The target is chloroplastic protein TIC 22 (TIC22) from Pisum sativum.

Target sequence: ATLTPNHVAKSLAGTSVYTVSNSDNEFVLMSDAEGAKSIGLLCFRQEDAEAFLAQVRSRKKEFRGGAKVVPITLDQVYMLKVEGIAFRFLPDPVQIKNALELRAANRGSFDGVPVFQSDLLVVKKKNKRYCPVYFSKEDLEYELSKVSRSSKGVGVSQHIMVGSFEDVLKKMELSEKSSGWEDLVFIPPGKKHSQHMQEVIA

Starting antibody Fv, each chain numbered sequentially: VH: EVQLVQSGAEVKKPGESLKISCKGSGYSFTKYWLGWVRQMPGKGLDWIGIIYPGDSDTRYSPSFQGQVTMSVDKSITTAYLQWNSLKASDTAMYYCARLPEYDFYGMDVWGQGTLVTVSS VL: DIQMTQSPSSLSASVGDRVTITCRASQGIGSWLAWYQQKPEKAPKSLIYAAYSLQSGVPSRFSGSGSGTDFTLTISSLQPEDFATYYCQQYKSYPYTFGQGTKLEIK

Backbone model:
């Protein structure tokens, strides 16, 4: 049996993204690049959602008084995706730069939302093992610095792997229980990450 | 296929009027803003403005406000850039380009350009 | 008006080189920056939107990064067809100003 949508959603709890809604709390949708379907834009940074709101207000008179930036958590986004709503993420540009630097220069571009993981970080909680996946490379590096005190210094950053959030979610959805993919937990960006991990470690 | 096809090159004298065109095809013309860009010989790109064919709403760069007029005829999916009295300094290549909904994708499709030459 | 300043104004490079072009906005524009390529006597071609996203059909050797005021376009391994002039454009606020351009020439 594959992982349930509720299991995947729970792994995403605590991470907020931002979008624009109308006065009826409906997402403002836009066409995808091909013009074939409607998608909701989800920004990892509030500043980017505010810029999107400005465009919405300048282009659609019906939104001038009612449209607003709203937060939504990734577990809620995931459940809406399961219900058939299409979304496009706009990642944090800092994390795009981090992702490009970790990939070999000959690859060029990075597609999707970066996520970061290290095989040096495994969190145990009451007979259960969790593999933390970070949206912020800086947060991962902070946790590695606490673990790597006993290791050779220069090699620590070489244990950071980068992937696409979208690819990781797809693999979780296709994976059976006991595959190891059920053990992922996504760590929200910022200093709440340290608190989040501390709670999981306990 | 989404295309923007512009009218042919123009040679004019100062003081003459001119209207150049940009015909859109392969997409819903009234659902996308259309922009105009000037490129003077040997120079960079200057943003003239954008027009929404659905209601003819316009936004002009301040340096072009009052210098040109953008318009559309949505029944033939065609946008226009018009001068009432050309100046030699209007000599340039003029491009149209499409802006998808809310500009998120930038100016994604460009016309081939119309060269306007104004000389005495 | 938001001023867009590109650096360098021109550069020479060889096929296979890694090339970086920068663009600075006079005030914050978030991620609302596009990059265009223009070959001689041709219309501009859209390369990148939203600071880092590739337009359809653009080779993956092109990448963009940055936010706020400082942005870069990188070509990871230069090909013969990449010799062109490159423009950035902010599209956060009217007027949607372009940078002055960066001409990339064969060394």
């Amino acid at each position: 049996a594959t992982l349930t949508p509720n299991h995947v959603a729970k792994s995403l709890a605590g991470t907020s993204v931002y979008t624009v809604s109308n006065s009826d709390n409906e997402f403002v949708l836009m066409s995808d690049a091909e013009g074939a379907k409607s998608i909701g834009l989800l920004c990892f940074r509030q500043e980017d959602a505010e810029a999107f709101l400005a465009q919405v207000r300048s282009r659609k008179k019906e939104f001038r008084g009612g449209a607003k930036v709203v937060p939504i958590t990734l577990d809620q986004v995931y459940m809406l995706k399961v219900e058939g709503i299409a979304f496009r993420f706009l990642p944090d540009p800092v994390q795009i730069k981090n992702a490009l630097e970790l990939r070999a220069a000959n690859r060029g571009s990075f597609d999707g939302v970066p996520v970061f993981q290290s095989d040096l970080l495994v969190v145990k909680k009451k007979n259960k093992r969790y593999c933390p996946v970070y949206f912020s490379k800086e947060d991962l590096e902070y946790e590695l610095s606490k673990v790597s005190r006993s290791s050779k210094g220069v090699g620590v950053s070489q244990h950071i792997m980068v992937g696409s959030f979208e690819d990781v979610l797809k693999k979780m959805e296709l994976s059976e229980k006991s595959s190891g993919w059920e053990d992922l937990v996504f760590i929200p960006p910022g200093k709440k990450h340290s608190q989040h991990m501390q709670e999981v470690i306990a | 296929e989404v295309q923007l096809v512009q009218s042919g090159a123009e040679v004019k004298k100062p003081g003459e009027s001119l209207k150049i065109s940009c015909k859109g095809s392969g997409y819903s013309f009234t659902k996308y803003w259309l922009g105009w860009v000037r490129q003077m010989p040997g120079k960079g790109l200057d943003w003239i403005g954008i027009i929404y064919p659905g209601d003819s709403d316009t936004r002009y760069s301040p340096s072009f406000q009052g210098q040109v007029t953008m318009s559309v005829d949505k029944s033939i999916t065609t946008a226009y850039l018009q001068w009432n009295s050309l100046k030699a300094s209007d000599t340039a290549m003029y491009y149209c380009a499409r802006l998808p909904e809310y500009d998120f994708y930038g100016m994604d499709v460009w016309g081939q350009g119309t060269l306007v030459t104004v000389s005495s | 008006d938001i001023q867009m300043t590109q650096s360098p104004s021109s550069l020479s490079a060889s096929v296979g080189d890694r090339v970086t072009i920068t663009c600075r906005a006079s005030q914050g524009i978030g991620s609302w920056l596009a990059w265009y390529q223009q070959k001689p006597e041709k219309a501009p071609k859209s390369l990148i939107y939203a600071a880092y996203s590739l337009q359809s059909g653009v080779p993956s050797r092109f990448s963009g990064s940055g936010s706020g005021t400082d942005f870069t376009l990188t070509i990871s391994s230069l090909q013969p067809e990449d010799f062109a002039t490159y423009y950035c454009q902010q599209y956060k606020s009217y007027p949607y100003t372009f940078g002055q351009g960066t001409k990339l020439e064969i060394k």

All structures and binding outcomes here are computed predictions, not laboratory measurements.

Step 1. Heavy S28 has no steady target contact, light S31 hydrogen-bonds to target D48, and the light K92 backbone bonds to target Q55. Does heavy S28R + light S31T + light K92N improve, impair or maintain binding?

Result: It likely impairs predicted binding, so the starting antibody remains the working design. Heavy R28 bonds to the target G35 backbone, but light T31 and N92 only graze the target. Lost hydrogen bonds may contribute, though no single mutation can be blamed.

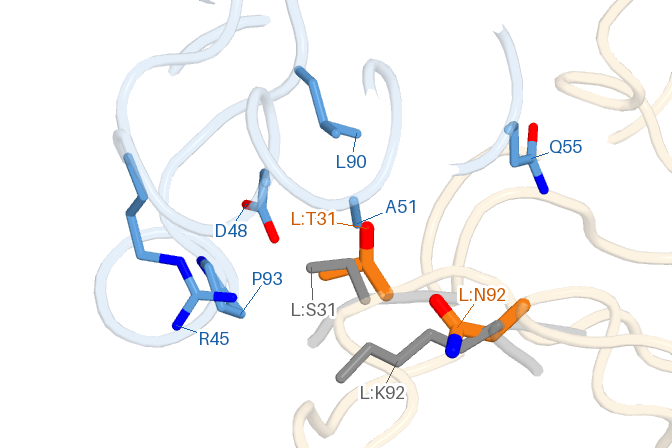
Light S31T + K92N near target D48, Q55 and P93, with old side chains gray, new ones orange and target residues blue. These views use one predicted model apiece and draw its polar contacts as dashes; the discussion ignores those that don't recur across predictions.

Step 2. Heavy Y102 nestles against target V28, M30, F52, V56, R59 and K60, while light A50 just brushes target L90. What is the binding consequence of heavy Y102F + light A50Y?

Result: Reduced binding is predicted, and neither mutation is kept. Heavy F102 trades target M30 and R59 for F63, and light Y50 meets target D48 and L90. The salt bridge from heavy D103 to target R59 disappears, which may outweigh these gains.

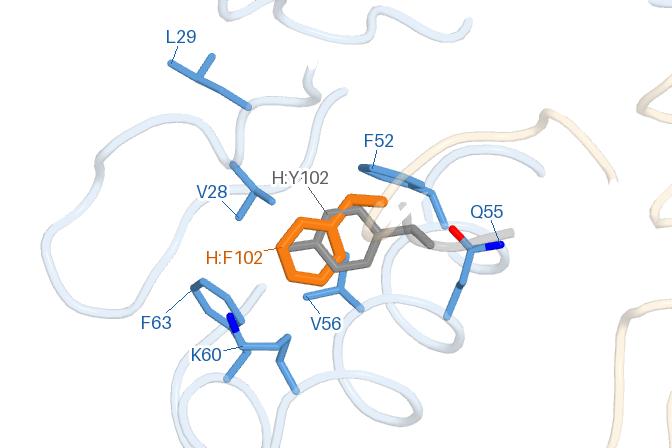
Heavy Y102F among target V28, F52, V56, K60 and F63.

Step 3. Heavy R59 hydrogen-bonds to the target S58 backbone and lies near target R64, another positive charge. Is heavy R59T harmful or helpful?

Result: Neither, by prediction, and it is not adopted. Threonine makes no lasting contact, so relief from repulsion may offset the lost bond.

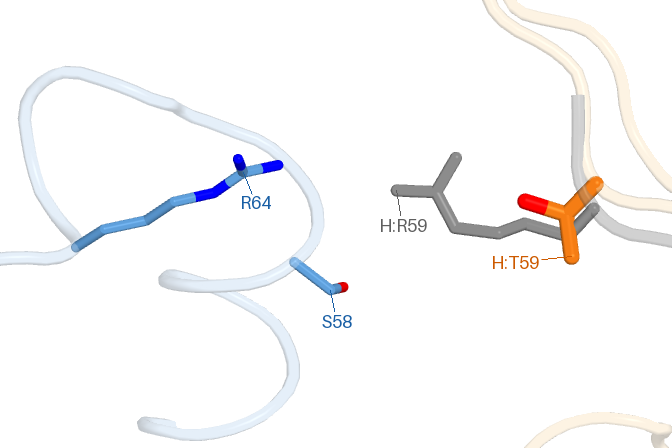
Heavy R59T beside target S58 and R64.

Step 4. Heavy S28 and P100 lack steady contacts, light A50 grazes target L90, and light K92 bonds through its backbone to target Q55. If heavy S28R + heavy P100S + light A50Y + light K92N were built, would it beat, match or trail the working design?

Result: It is predicted to bind better and becomes the working design. Light Y50 lies against target D48 and L90 and hydrogen-bonds to that aspartate, while light Y52 gains a bond to the target P91 backbone. The other new residues have no steady partners. Tyrosine plausibly fills space that alanine leaves empty, but it also appears in step 2, so the credit belongs to the combination.

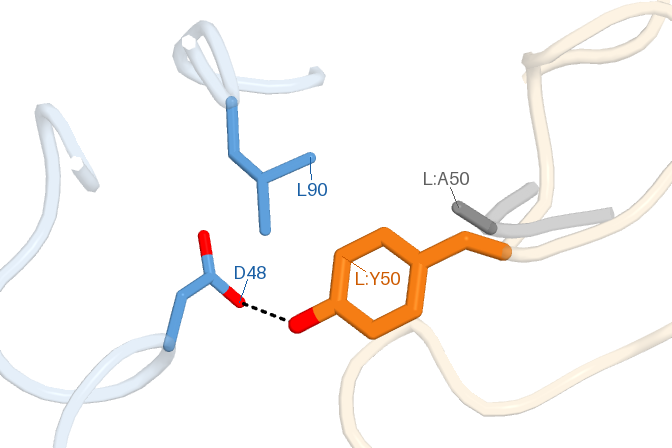
Light A50Y beside target D48 and L90.

Step 5. Heavy R28 has no steady partner, heavy R59 now sits near the like-charged target R59, and light S53 hydrogen-bonds to target R88. Does heavy R28S + heavy R59T + light S53E retain more, less or the same affinity?

Result: It retains slightly less predicted affinity and is set aside. Light E53 forms a salt bridge with target R88, while neither new heavy residue engages the target. The charge pair may not repay the cost of stripping water from glutamate, though that mutation is not tested alone.

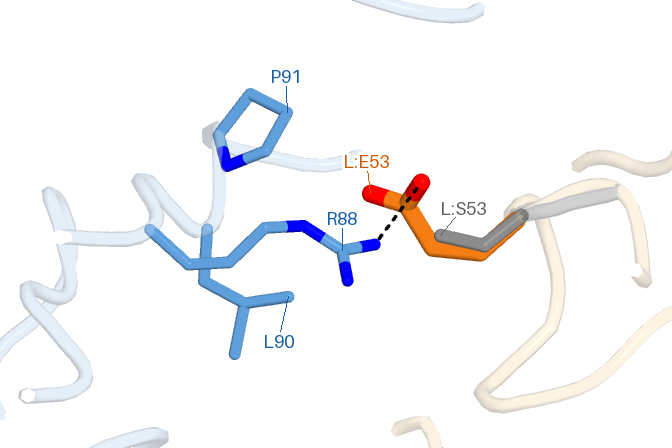
Light S53E near target R88, L90 and P91.

Step 6. Heavy R59, in CDR-H2, still lies close to target R59. How does heavy R59T alone alter recognition of the target?

Result: Predicted recognition improves slightly, and the mutation is kept. Threonine has no steady contact, but light R18, L54 and S76 gain contacts with target A105, S109 and N106, respectively. Removing repulsion probably helps, and unlike in step 3, the arginine has no hydrogen bond to give up.

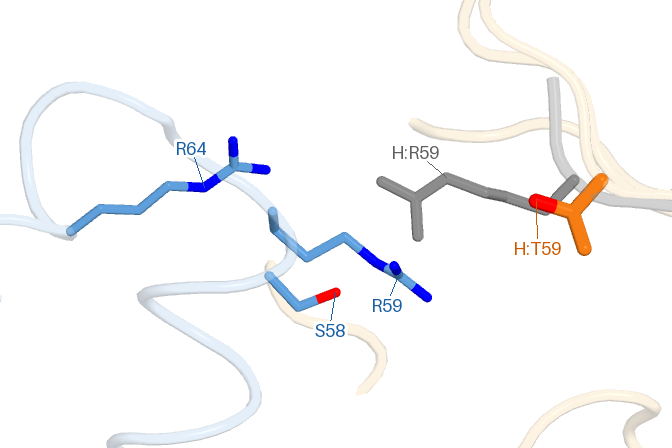
Heavy R59T near target S58, R59 and R64.

Step 7. Heavy W33, in CDR-H1, rests against target R59. Would you expect heavy W33E to improve, impair or maintain binding?

Result: It impairs modelled binding, so tryptophan stays. Glutamate forms a salt bridge with target R59, but heavy Y105 loses its bonds to the target S31 and A33 backbone. A broad aromatic face seems to serve better here than another negative charge.

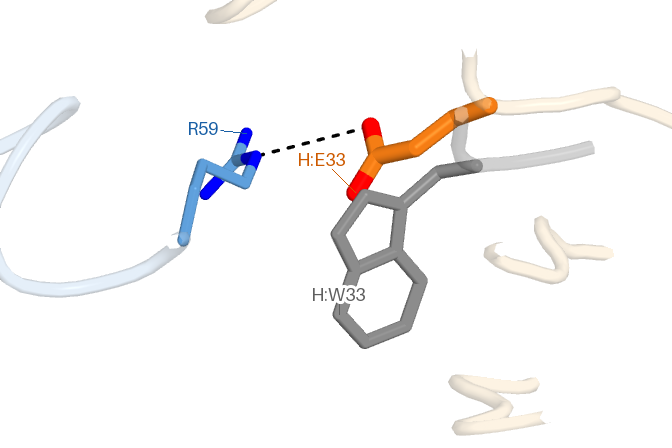
Heavy W33E beside target R59.

Step 8. Neither heavy R28 in CDR-H1 nor heavy S100 in CDR-H3 steadily touches the target. What does heavy R28S + S100K mean for binding?

Result: Predicted binding is essentially unaltered, and the working design stands. Heavy K100 touches target S31 and bonds to the target A33 backbone. Meanwhile heavy E101 loses its salt bridge to target K60 and heavy F104 leaves target L41, so gains and losses may cancel.

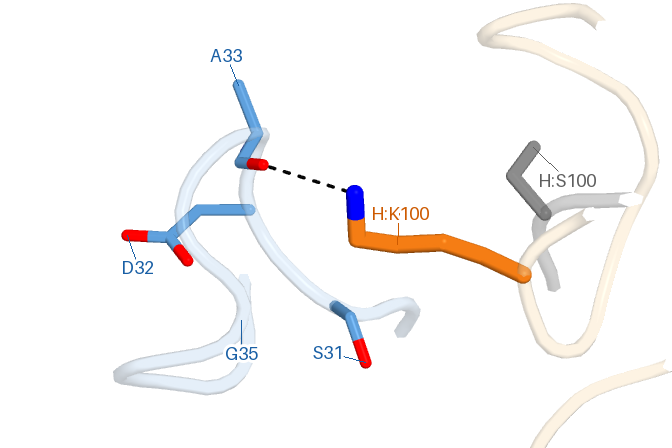
Heavy S100K near target S31, D32, A33 and G35.

Step 9. Heavy D103, in CDR-H3, forms a salt bridge with target R59, and heavy R28 remains unengaged. Is heavy R28S + D103E harmful or helpful?

Result: Harmful, according to the prediction, and the pair is dropped. Heavy E103 keeps the bridge, but light R18 loses target A105, and light L54 and S60 lose target S109. The longer side chain may shift how the antibody sits, although its effect is not isolated.

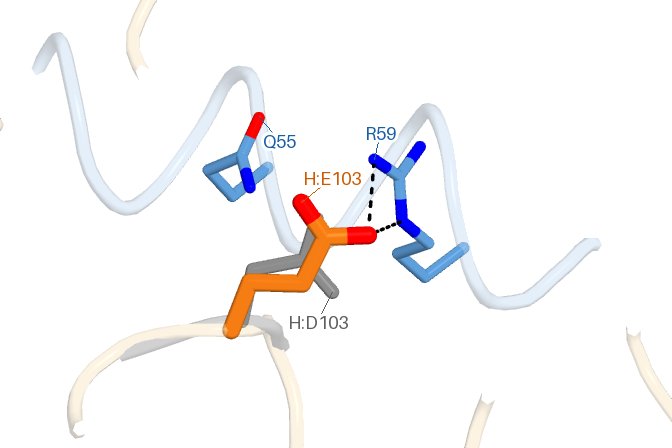
Heavy D103E beside target Q55 and R59.

Step 10. Light S31, in CDR-L1, now only skims target R45, D48 and P93. If light S31T were built, would it beat, match or trail the working design?

Result: It is expected to bind slightly better and is carried forward. Threonine settles against target P93, and the light Y91 and N92 backbones bond to target Q55, though light Y50 loses target D48. The added methyl group probably suits the proline ring, and serine here has no hydrogen bonds to forfeit, unlike in step 1.

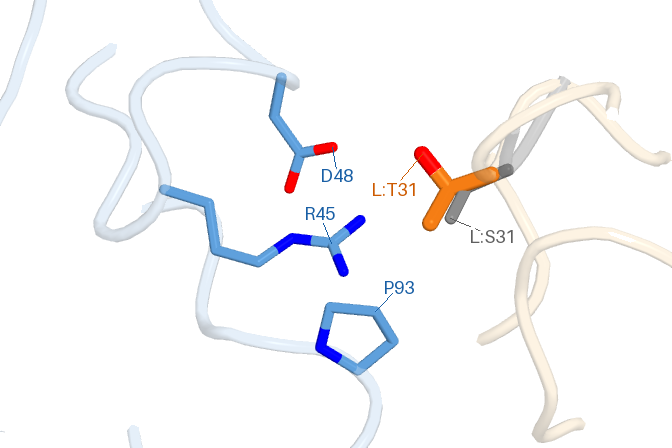
Light S31T near target R45, D48 and P93.

Step 11. Heavy R28 has no steady contact, heavy Y102 occupies the hydrophobic patch around target F52, and light Y94 touches and hydrogen-bonds to target R59. Does heavy R28S + heavy Y102F + light Y94W retain more, less or the same affinity?

Result: It retains about the same computed affinity and is not kept. Heavy F102 holds the patch, but neither it nor light W94 steadily contacts target R59. New contacts from heavy F104 to target R88 and heavy Y105 to target S31 may compensate.

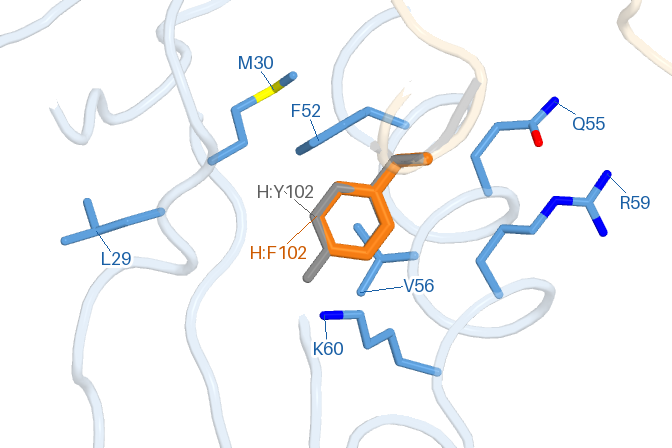
Heavy Y102F among target M30, F52, V56, R59 and K60.

Step 12. Heavy R28 and light G28, each in its chain's first CDR, lack steady target partners. How does heavy R28S + light G28S alter recognition?

Result: Predicted recognition is essentially unchanged, and the working design stays. Neither serine engages the target, which probably explains the indifference.

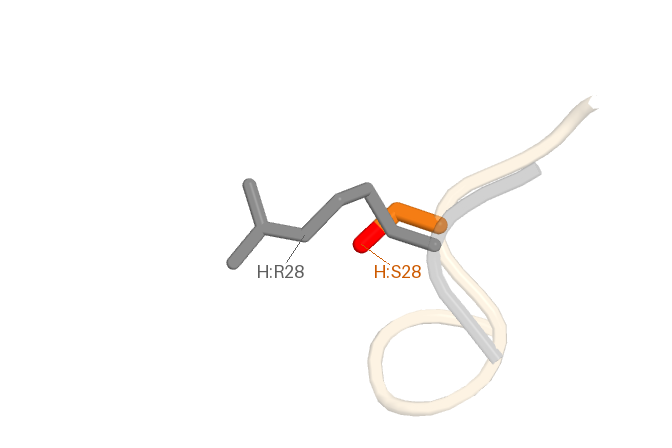
Heavy R28S, with no target residue near enough to draw.

Step 13. Light T31 leans on target P93, heavy Y102 sits in the patch around target F52, and heavy R28 is unengaged. Does heavy R28S + heavy Y102F + light T31V improve, impair or maintain binding?

Result: It likely maintains predicted binding and is not adopted. Light V31 still meets target P93, and heavy F102 exchanges target R59 for F63. Valine resembles threonine in shape, suggesting that packing matters more than the hydroxyl at light 31.

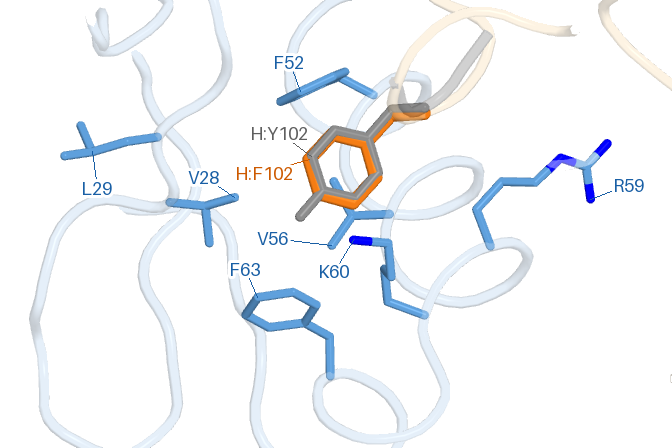
Heavy Y102F near target V28, F52, V56, R59 and F63.

Step 14. Heavy Y102 touches target V28, M30, F52, V56, R59 and K60, while heavy R28 has no steady partner. What is the binding consequence of just heavy R28S + Y102F?

Result: Modelled binding is about the same, so the working design stands. Heavy F102 again swaps target R59 for F63 and keeps the rest. The ring appears to do most of the work.

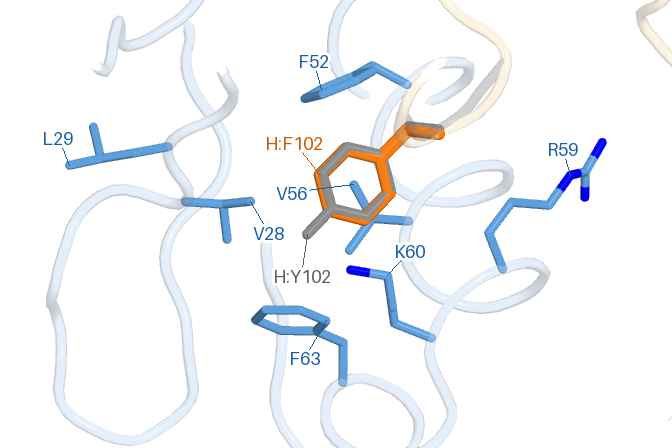
Heavy Y102F among target V28, F52, V56, K60 and F63.

The best design carries heavy S28R + R59T + P100S and light S31T + A50Y + K92N, and is predicted to bind far better than the start.

Final sequence: VH: EVQLVQSGAEVKKPGESLKISCKGSGYRFTKYWLGWVRQMPGKGLDWIGIIYPGDSDTTYSPSFQGQVTMSVDKSITTAYLQWNSLKASDTAMYYCARLSEYDFYGMDVWGQGTLVTVSS VL: DIQMTQSPSSLSASVGDRVTITCRASQGIGTWLAWYQQKPEKAPKSLIYYAYSLQSGVPSRFSGSGSGTDFTLTISSLQPEDFATYYCQQYNSYPYTFGQGTKLEIK

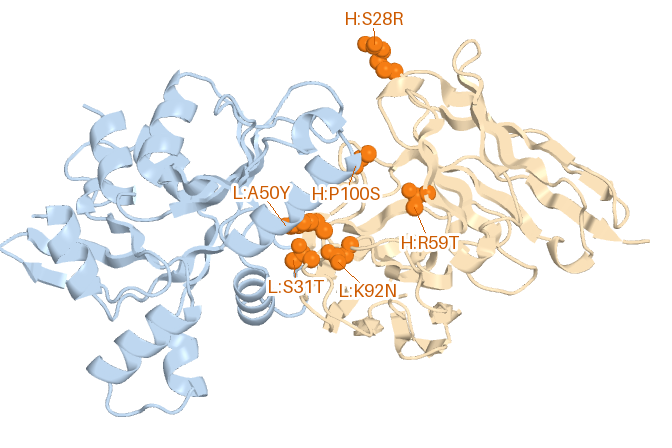
The final complex, with the target pale blue, the binder pale orange and side chains that differ from the start as orange spheres.

The predictions favor an aromatic CDR-H3 with acidic neighbors. Heavy 102 takes tyrosine or phenylalanine against target V28, M30, F52 and V56, and heavy F104 covers target M30, L41 and L90. Heavy E101 and D103 pair with target K60 and R59, respectively, and heavy W33 rests on that arginine. At heavy 59, neutral threonine is slightly preferred once arginine offers only repulsion.

On the light chain, the favored design places threonine at 31 against target P93, with valine apparently tolerated. Light W32 meets target A51, F52 and Q55, light Y50 and Y52 cover the target surface from L90 to I96, and light Y49 and S53 hydrogen-bond to target R88. Position 28 seems to matter little on either chain.

The predictions argue against glutamate at heavy 33 and, less certainly because other mutations accompany it, at heavy 103 and light 53. Each makes a salt bridge in a design predicted to bind less well, so a charge pair is worth judging by the packing and hydrogen bonds it displaces.